# A nanobody on the strands of an FAD-linked oxidase domain

The surface covered by this nanobody is made mostly of β-strands, with a short helix at one side, and it mixes aromatic, aliphatic and charged side chains. It belongs to an FAD-linked oxidase N-terminal domain-containing protein from a marine sediment metagenome, and the sequence used may be a single domain of that protein.

Target sequence: MSGIKVTLHRIPNDEVLPIIRVFEQANYWEFLVNSAKTTNLRIVGGGTGYNLLAEFAADAVESVEFI

Starting nanobody: QVQLQESGGGLVQAGGSLRLSCAASGNTFNVKIMGWYRQAPGKERELVASIFVGGLTSYADSVKGRFTISRDNAKNTVYLQMNSLKPEDTAVYYCAAIDADYGIVRPGEEEFVDYWGQGTQVTVSS

In silico complex, binder last:
Amino acid sequence: MSGIKVTLHRIPNDEVLPIIRVFEQANYWEFLVNSAKTTNLRIVGGGTGYNLLAEFAADAVESVEFI
Amino acid sequence: QVQLQESGGGLVQAGGSLRLSCAASGNTFNVKIMGWYRQAPGKERELVASIFVGGLTSYADSVKGRFTISRDNAKNTVYLQMNSLKPEDTAVYYCAAIDADYGIVRPGEEEFVDYWGQGTQVTVSS
């Protein structure tokens, strides 16, 4: 099955509950390195044209994977 | 220019473990992503694992739970700990680095890789 799971870093005061976001319509991910030297993770969906489903600061993300 | 030096390959029995290392040297300031690709005989080279400078990781489905990528930023070195090895893991493993100043990068697409190591053979026997 296609889809992408993003695991975010846990919140310090709620350390046992990782935040997981799942994008069942996602096709791939990419990184955007900004001119301000920060990096975003972009989750891109299917269909015609560019279909941005979500964007995260890369520093907030623990892992990204296909499911 | 960035130079990548791999080590740690070899012959191992199925179920065994190996640890690969890749030291990066040269102008590493803009190296945002490092990772490992592998190429089995007669197959396309495929991404195994990647790690972003901030720690974000990604793994191929076939190695999840068995392989762990890690990074020592002080040494500019990445490691691939390979546990529970299978004969199908047999391949030449290549260290890869992506030097990104600005723009879009897709680590799973090898045309985005700026620097390659020379490769190290991993052979897993039954």

Residues are numbered sequentially along each chain, not by an antibody scheme. All structures, and all verdicts on whether a mutation helped, harmed or maintained binding, came from computation rather than measurement. Each variant was compared with its parent, the best design up to that point.

In the starting model, CDR3 residues G103 and V105 formed backbone hydrogen bonds with target V33 and F31, while T57 in CDR2 paired likewise with target E62 and V64. The binder's I33, L56 and P107 gathered around the ring of target F31. Salt bridges joined binder R106 to target E30, and framework K64 to target E65.

## The three loops along the target's strands

G54L, in CDR2, was predicted to impair binding. The glycine had only grazed D59 in the target's helix, whereas leucine lay against it. A nonpolar group beside a carboxylate probably offered little, and the loop may have needed glycine's backbone freedom.

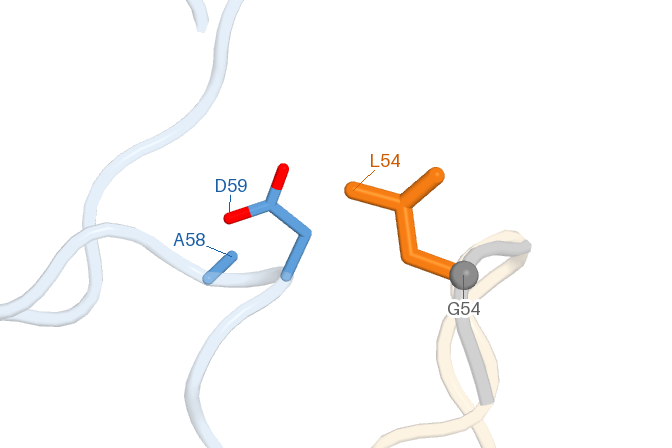
G54L beside target A58 and D59, with the old side chain in gray, the new one in orange and target residues in blue. Here and below, any dashes link polar atoms that lie close in one sampled model; only those that persist from model to model count as bonds in the text.

With D101Q/G103Y/R106G in CDR3, the modelled interface deteriorated sharply, and the nanobody could no longer be placed reliably. D101 had been peripheral, but G103 had paired with target V33, and R106 had met target Y28 and E30. A tyrosine may have crowded the backbone pairing, although the mutations could not be judged separately.

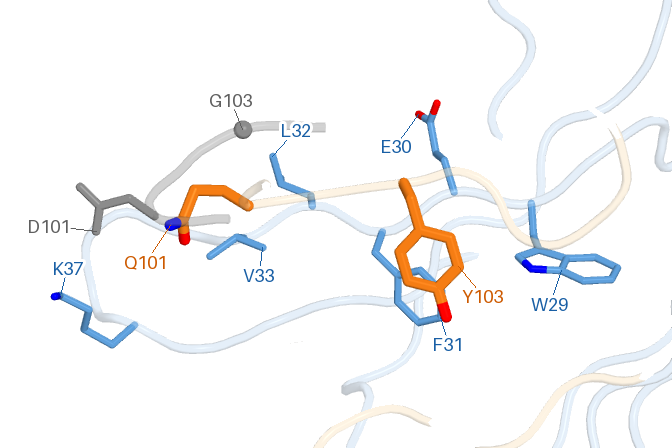
G103Y and D101Q, laid onto the parent's pose, near target F31, L32, V33 and K37.

G55V/S58D gave a poorer predicted binder, again of uncertain placement. In the parent's CDR2, G55 skimmed target E62 and S58 hydrogen-bonded to the backbone of target V64. Valine may have strained the turn, or aspartate may have suited a strand bearing target E62 and E65 poorly.

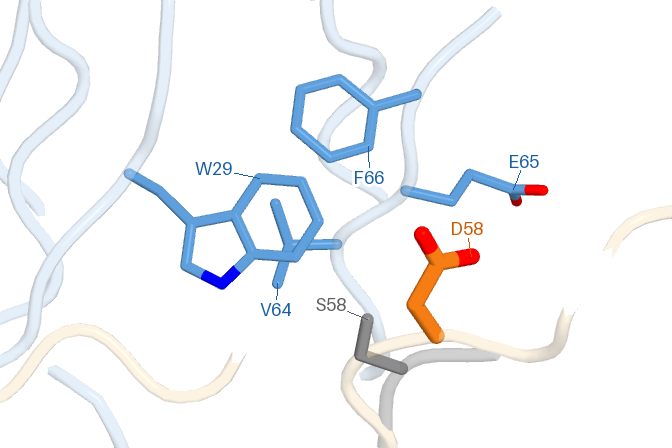
S58D near target W29, V64, E65 and F66.

I33D, in CDR1, was predicted to diminish binding greatly. Isoleucine had rested on target F31, and with aspartate no dependable complex emerged. The likely cost was that of replacing a hydrophobic contact with a charge that prefers water. The starting design remained the parent.

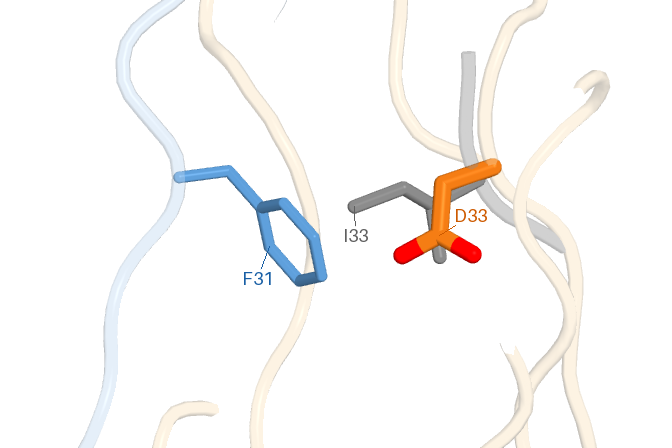
I33D, laid onto the parent's pose, beside target F31.

## CDR2 and CDR3 near target W29 and E30

S58Y/Y102E/G108R was predicted to improve binding and became the parent. Tyrosine at binder position 58 exchanged the serine's hydrogen bond for packing against target W29, V64 and F66. R108 reached target W29 and F66, where glycine had made no lasting contact, and P107 now touched W29 as well. E102 settled against target S35, whereas the tyrosine had only brushed target V33 and N34. Covering the aromatic patch was a plausible source of the gain, since both tyrosine and arginine can lie flat on rings, but no mutation was tested alone.

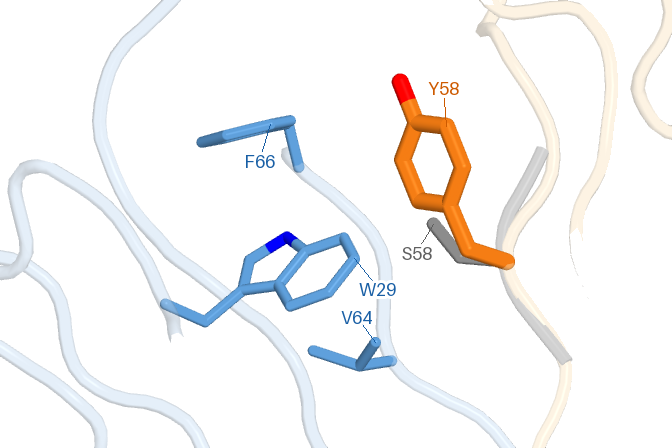
S58Y with target W29, V64 and F66.

The modelled interface deteriorated severely with P107L, leaving no trustworthy binding geometry. This CDR3 proline had fitted against target W29 and F31. Because leucine is also hydrophobic, the loss suggested that proline's compact ring, or its restraint of the loop, mattered more than nonpolar character alone.

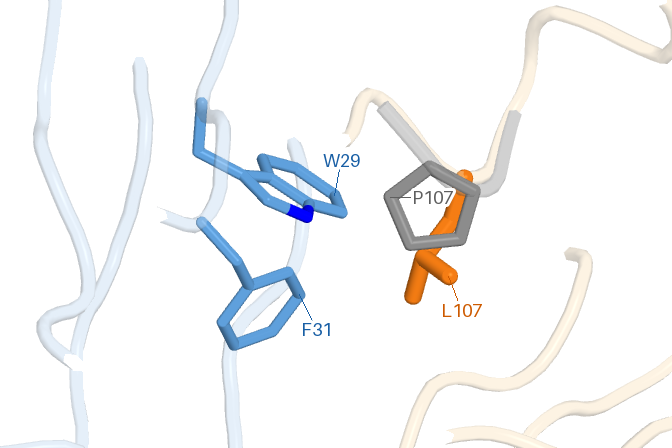
P107L beside target W29 and F31.

E102S/R106I was also a far poorer predicted binder. The mutations removed the glutamate next to target S35 and the arginine that lay on target Y28 and paired with E30. No reliable complex was obtained, so the lost salt bridge could not be distinguished from a poor fit of the branched isoleucine or an effect of the serine.

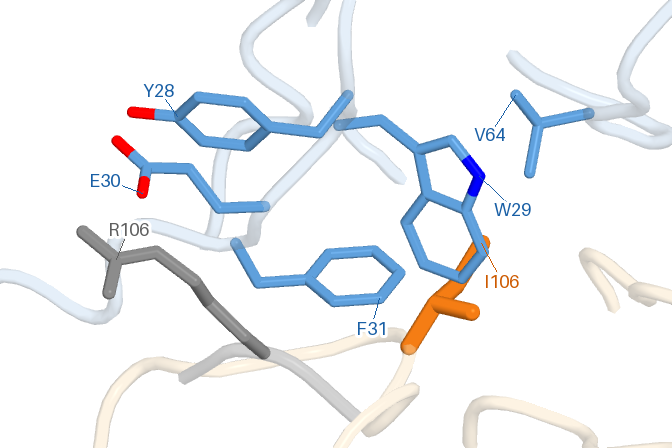
R106I, laid onto the parent's pose, near target Y28, W29 and E30.

## The face between target V33 and F66

K32F/F52Y was predicted to boost binding, and both mutations were carried forward. In CDR1, lysine had scarcely reached target V33, while phenylalanine lay against both V33 and T39, whose methyl groups suit a nonpolar ring. In CDR2, tyrosine kept the phenylalanine's contacts with target T39 and A58 and added a hydroxyl near the helix. Either mutation could have contributed.

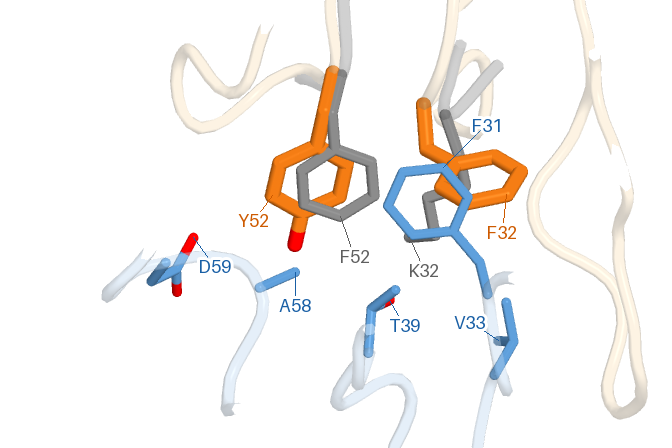
F52Y and K32F with target F31, V33, T39, A58 and D59.

Y58N/D99E/E102Y was predicted to impair binding heavily. Asparagine still touched target W29 and hydrogen-bonded to the backbone of V64, but it lost the tyrosine's packing on target V64 and F66. Binder L56 also parted from target L41. Position 99 stayed clear of the target, and position 102 remained against target N34 and S35. Reduced hydrophobic coverage by CDR2 was therefore the most apparent explanation.

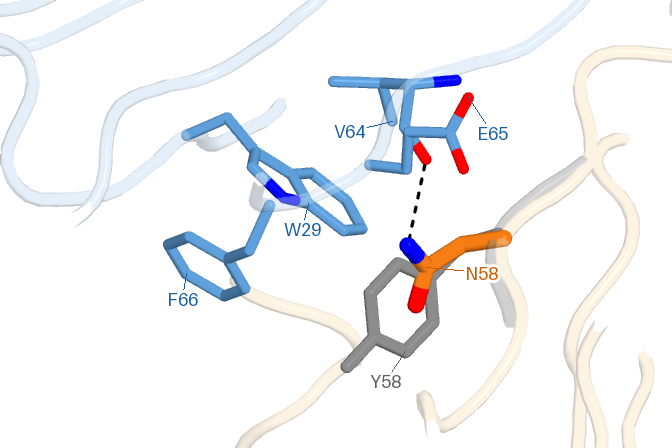
Y58N near target W29, V64, E65 and F66.

I33D, introduced into the current parent, again gave a much poorer predicted binder with no settled position on the target. The contacts gained elsewhere evidently could not compensate for replacing the isoleucine on target F31 with a carboxylate.

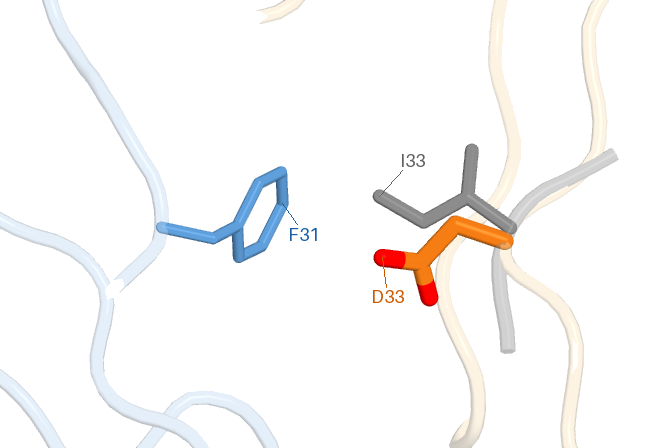
I33D, laid onto the current parent's pose, next to target F31.

With L56F/P107E, the modelled interface deteriorated markedly. Leucine had nestled among target F31, L41, A58 and V61, and phenylalanine traded the A58 contact for one with V64. Glutamate stayed against target W29 and hydrogen-bonded to it, but lost the proline's contact with F31. Given the result for P107L, losing the proline may have been enough, leaving the effect of phenylalanine uncertain.

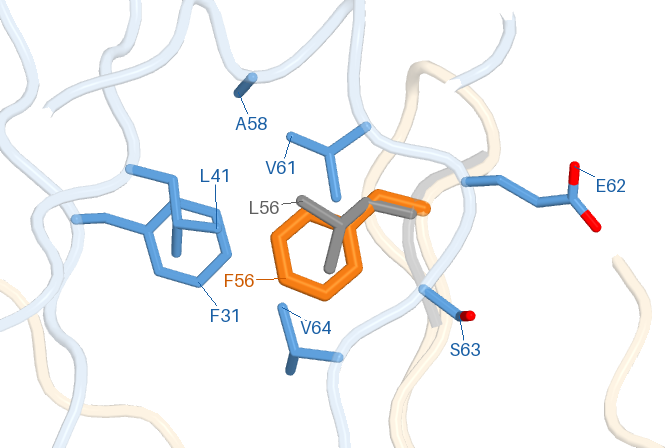
L56F among target F31, L41, A58, V61 and V64.

E102V/R106S left predicted binding essentially unchanged, and the parent was kept. Valine touched target N34 and S35 as glutamate had, while serine gave up the contact with target Y28 and the salt bridge to E30. That bridge was thus dispensable in this setting, which suggested that its loss did not by itself explain the earlier variants at position 106.

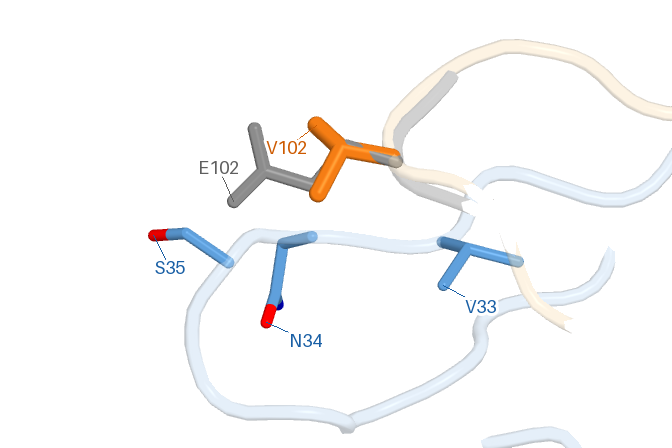
E102V beside target V33, N34 and S35.

## CDR1 and the residues around target F31

M34R, in the binder's CDR1, was predicted to improve binding and was retained in the new parent. Neither methionine nor arginine made a persistent contact with the target, so the contacts did not explain the gain.

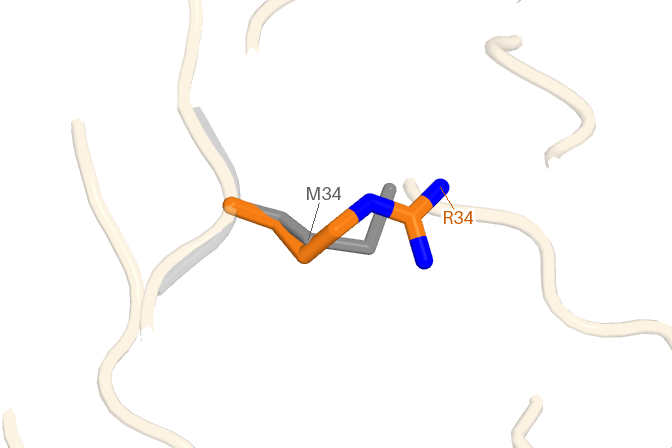
M34R, with no target residue close enough to be drawn.

L56K was predicted to diminish binding drastically, and the complex became ill defined. Leucine had occupied the hydrophobic hollow formed by target F31, L41, A58 and V61. Lysine would presumably have brought a charge into this site with no partner to offset it.

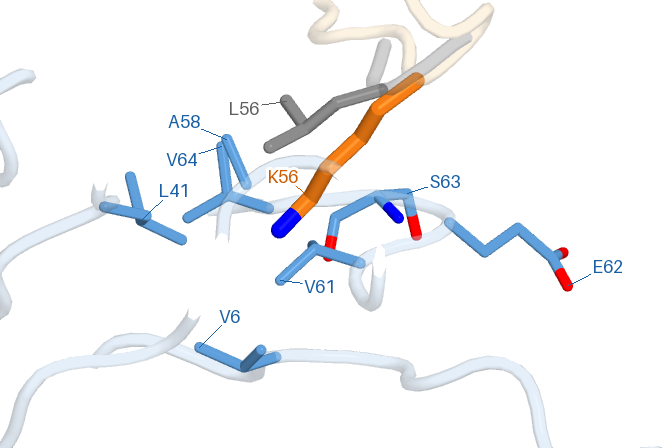
L56K, laid onto the parent's pose, near target L41, A58, V61 and V64.

Y58I/D101G/G103W produced a much poorer predicted binder that could not be positioned with confidence. It removed the tyrosine ring from target W29, V64 and F66, shortened a residue at the fringe of target V33, and put a bulky indole where glycine had paired with V33. The changes at 58 and 103 were both plausible causes.

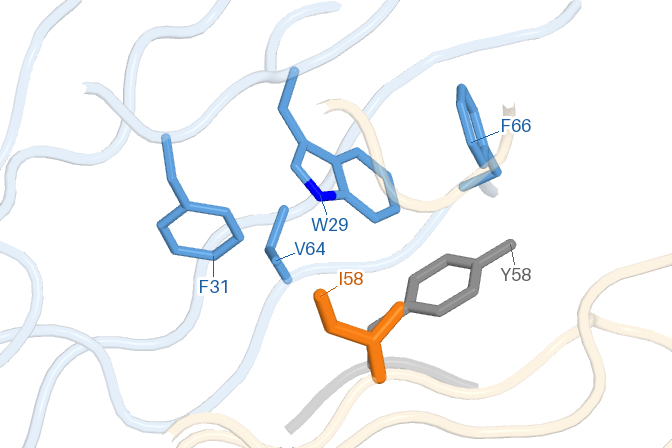
Y58I near target W29, F31, V64 and F66.

The modelled interface deteriorated substantially with G103I/V105I. Both residues kept their backbone hydrogen bonds, to target V33 and F31 respectively. The losses appeared in CDR2, where Y52 gave up the packing and hydrogen bond that it made with target D59 in the parent, and L56 left target A58. Extra bulk along CDR3 may have shifted the nanobody away from the helix.

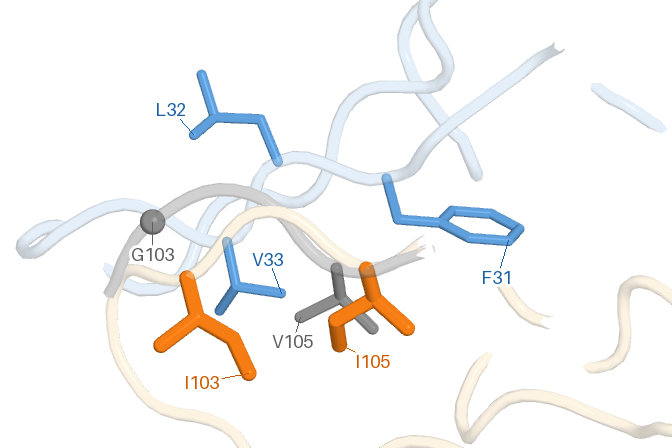
G103I and V105I along target F31, L32 and V33.

Y58N/D101L/R108G was predicted to impair binding severely, with no credible arrangement of the two proteins. D101 had made only glancing contact with target V33, but Y58 and R108 had jointly covered target W29 and F66. Uncovering those rings was the likeliest cause.

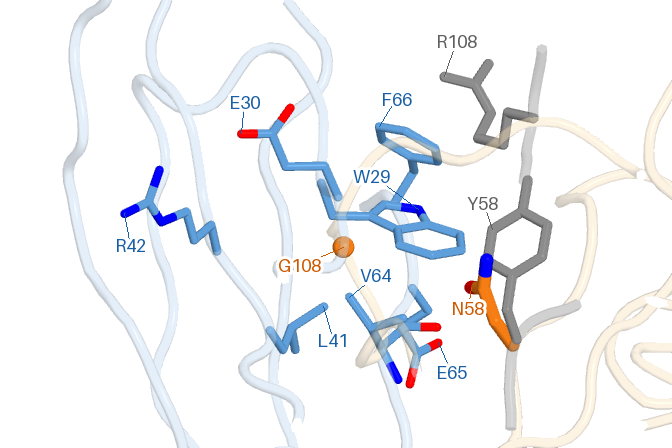
Y58N and R108G, laid onto the parent's pose, near target W29, V64 and F66.

## The interface as a whole

The best design carried K32F/M34R/F52Y/S58Y/Y102E/G108R. It was a far better predicted binder than the starting nanobody, and its interface was modelled with confidence.

Final nanobody: QVQLQESGGGLVQAGGSLRLSCAASGNTFNVFIRGWYRQAPGKERELVASIYVGGLTYYADSVKGRFTISRDNAKNTVYLQMNSLKPEDTAVYYCAAIDADEGIVRPREEEFVDYWGQGTQVTVSS

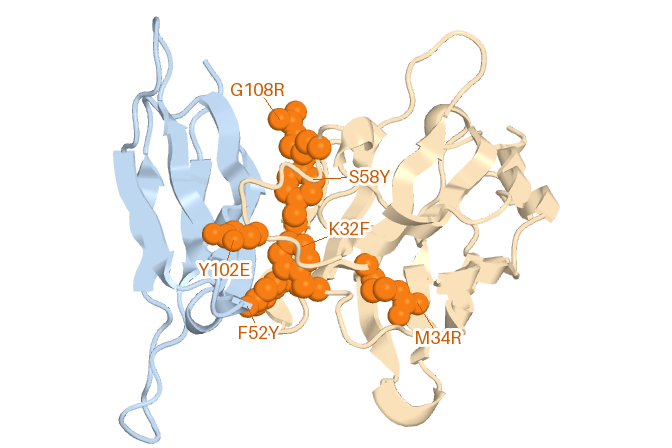
The final complex, with the target in pale blue, the binder in pale orange and side chains that differ from the start as orange spheres.

The predictions favored a binder that paired its backbone with the target's strands, through T57, G103 and V105, and covered the nonpolar surface between them. Single mutations gave the clearest support for I33 on target F31, L56 in the adjoining hollow and P107 against target W29 and F31. They also favored glycine over leucine at binder position 54 and, for reasons the contacts did not reveal, arginine at 34.

Evidence from combined mutations favored tyrosine at 58 and arginine at 108 over target W29 and F66, along with aromatic rings at 32 and 52 near target T39 and the helix. Positions 102 and 106 appeared more permissive, accepting valine and serine together. The changes that the predictions disfavored were charges at 33 or 56, replacement of P107, smaller side chains in place of Y58, and bulk at G103, although the last two were tested only alongside other mutations.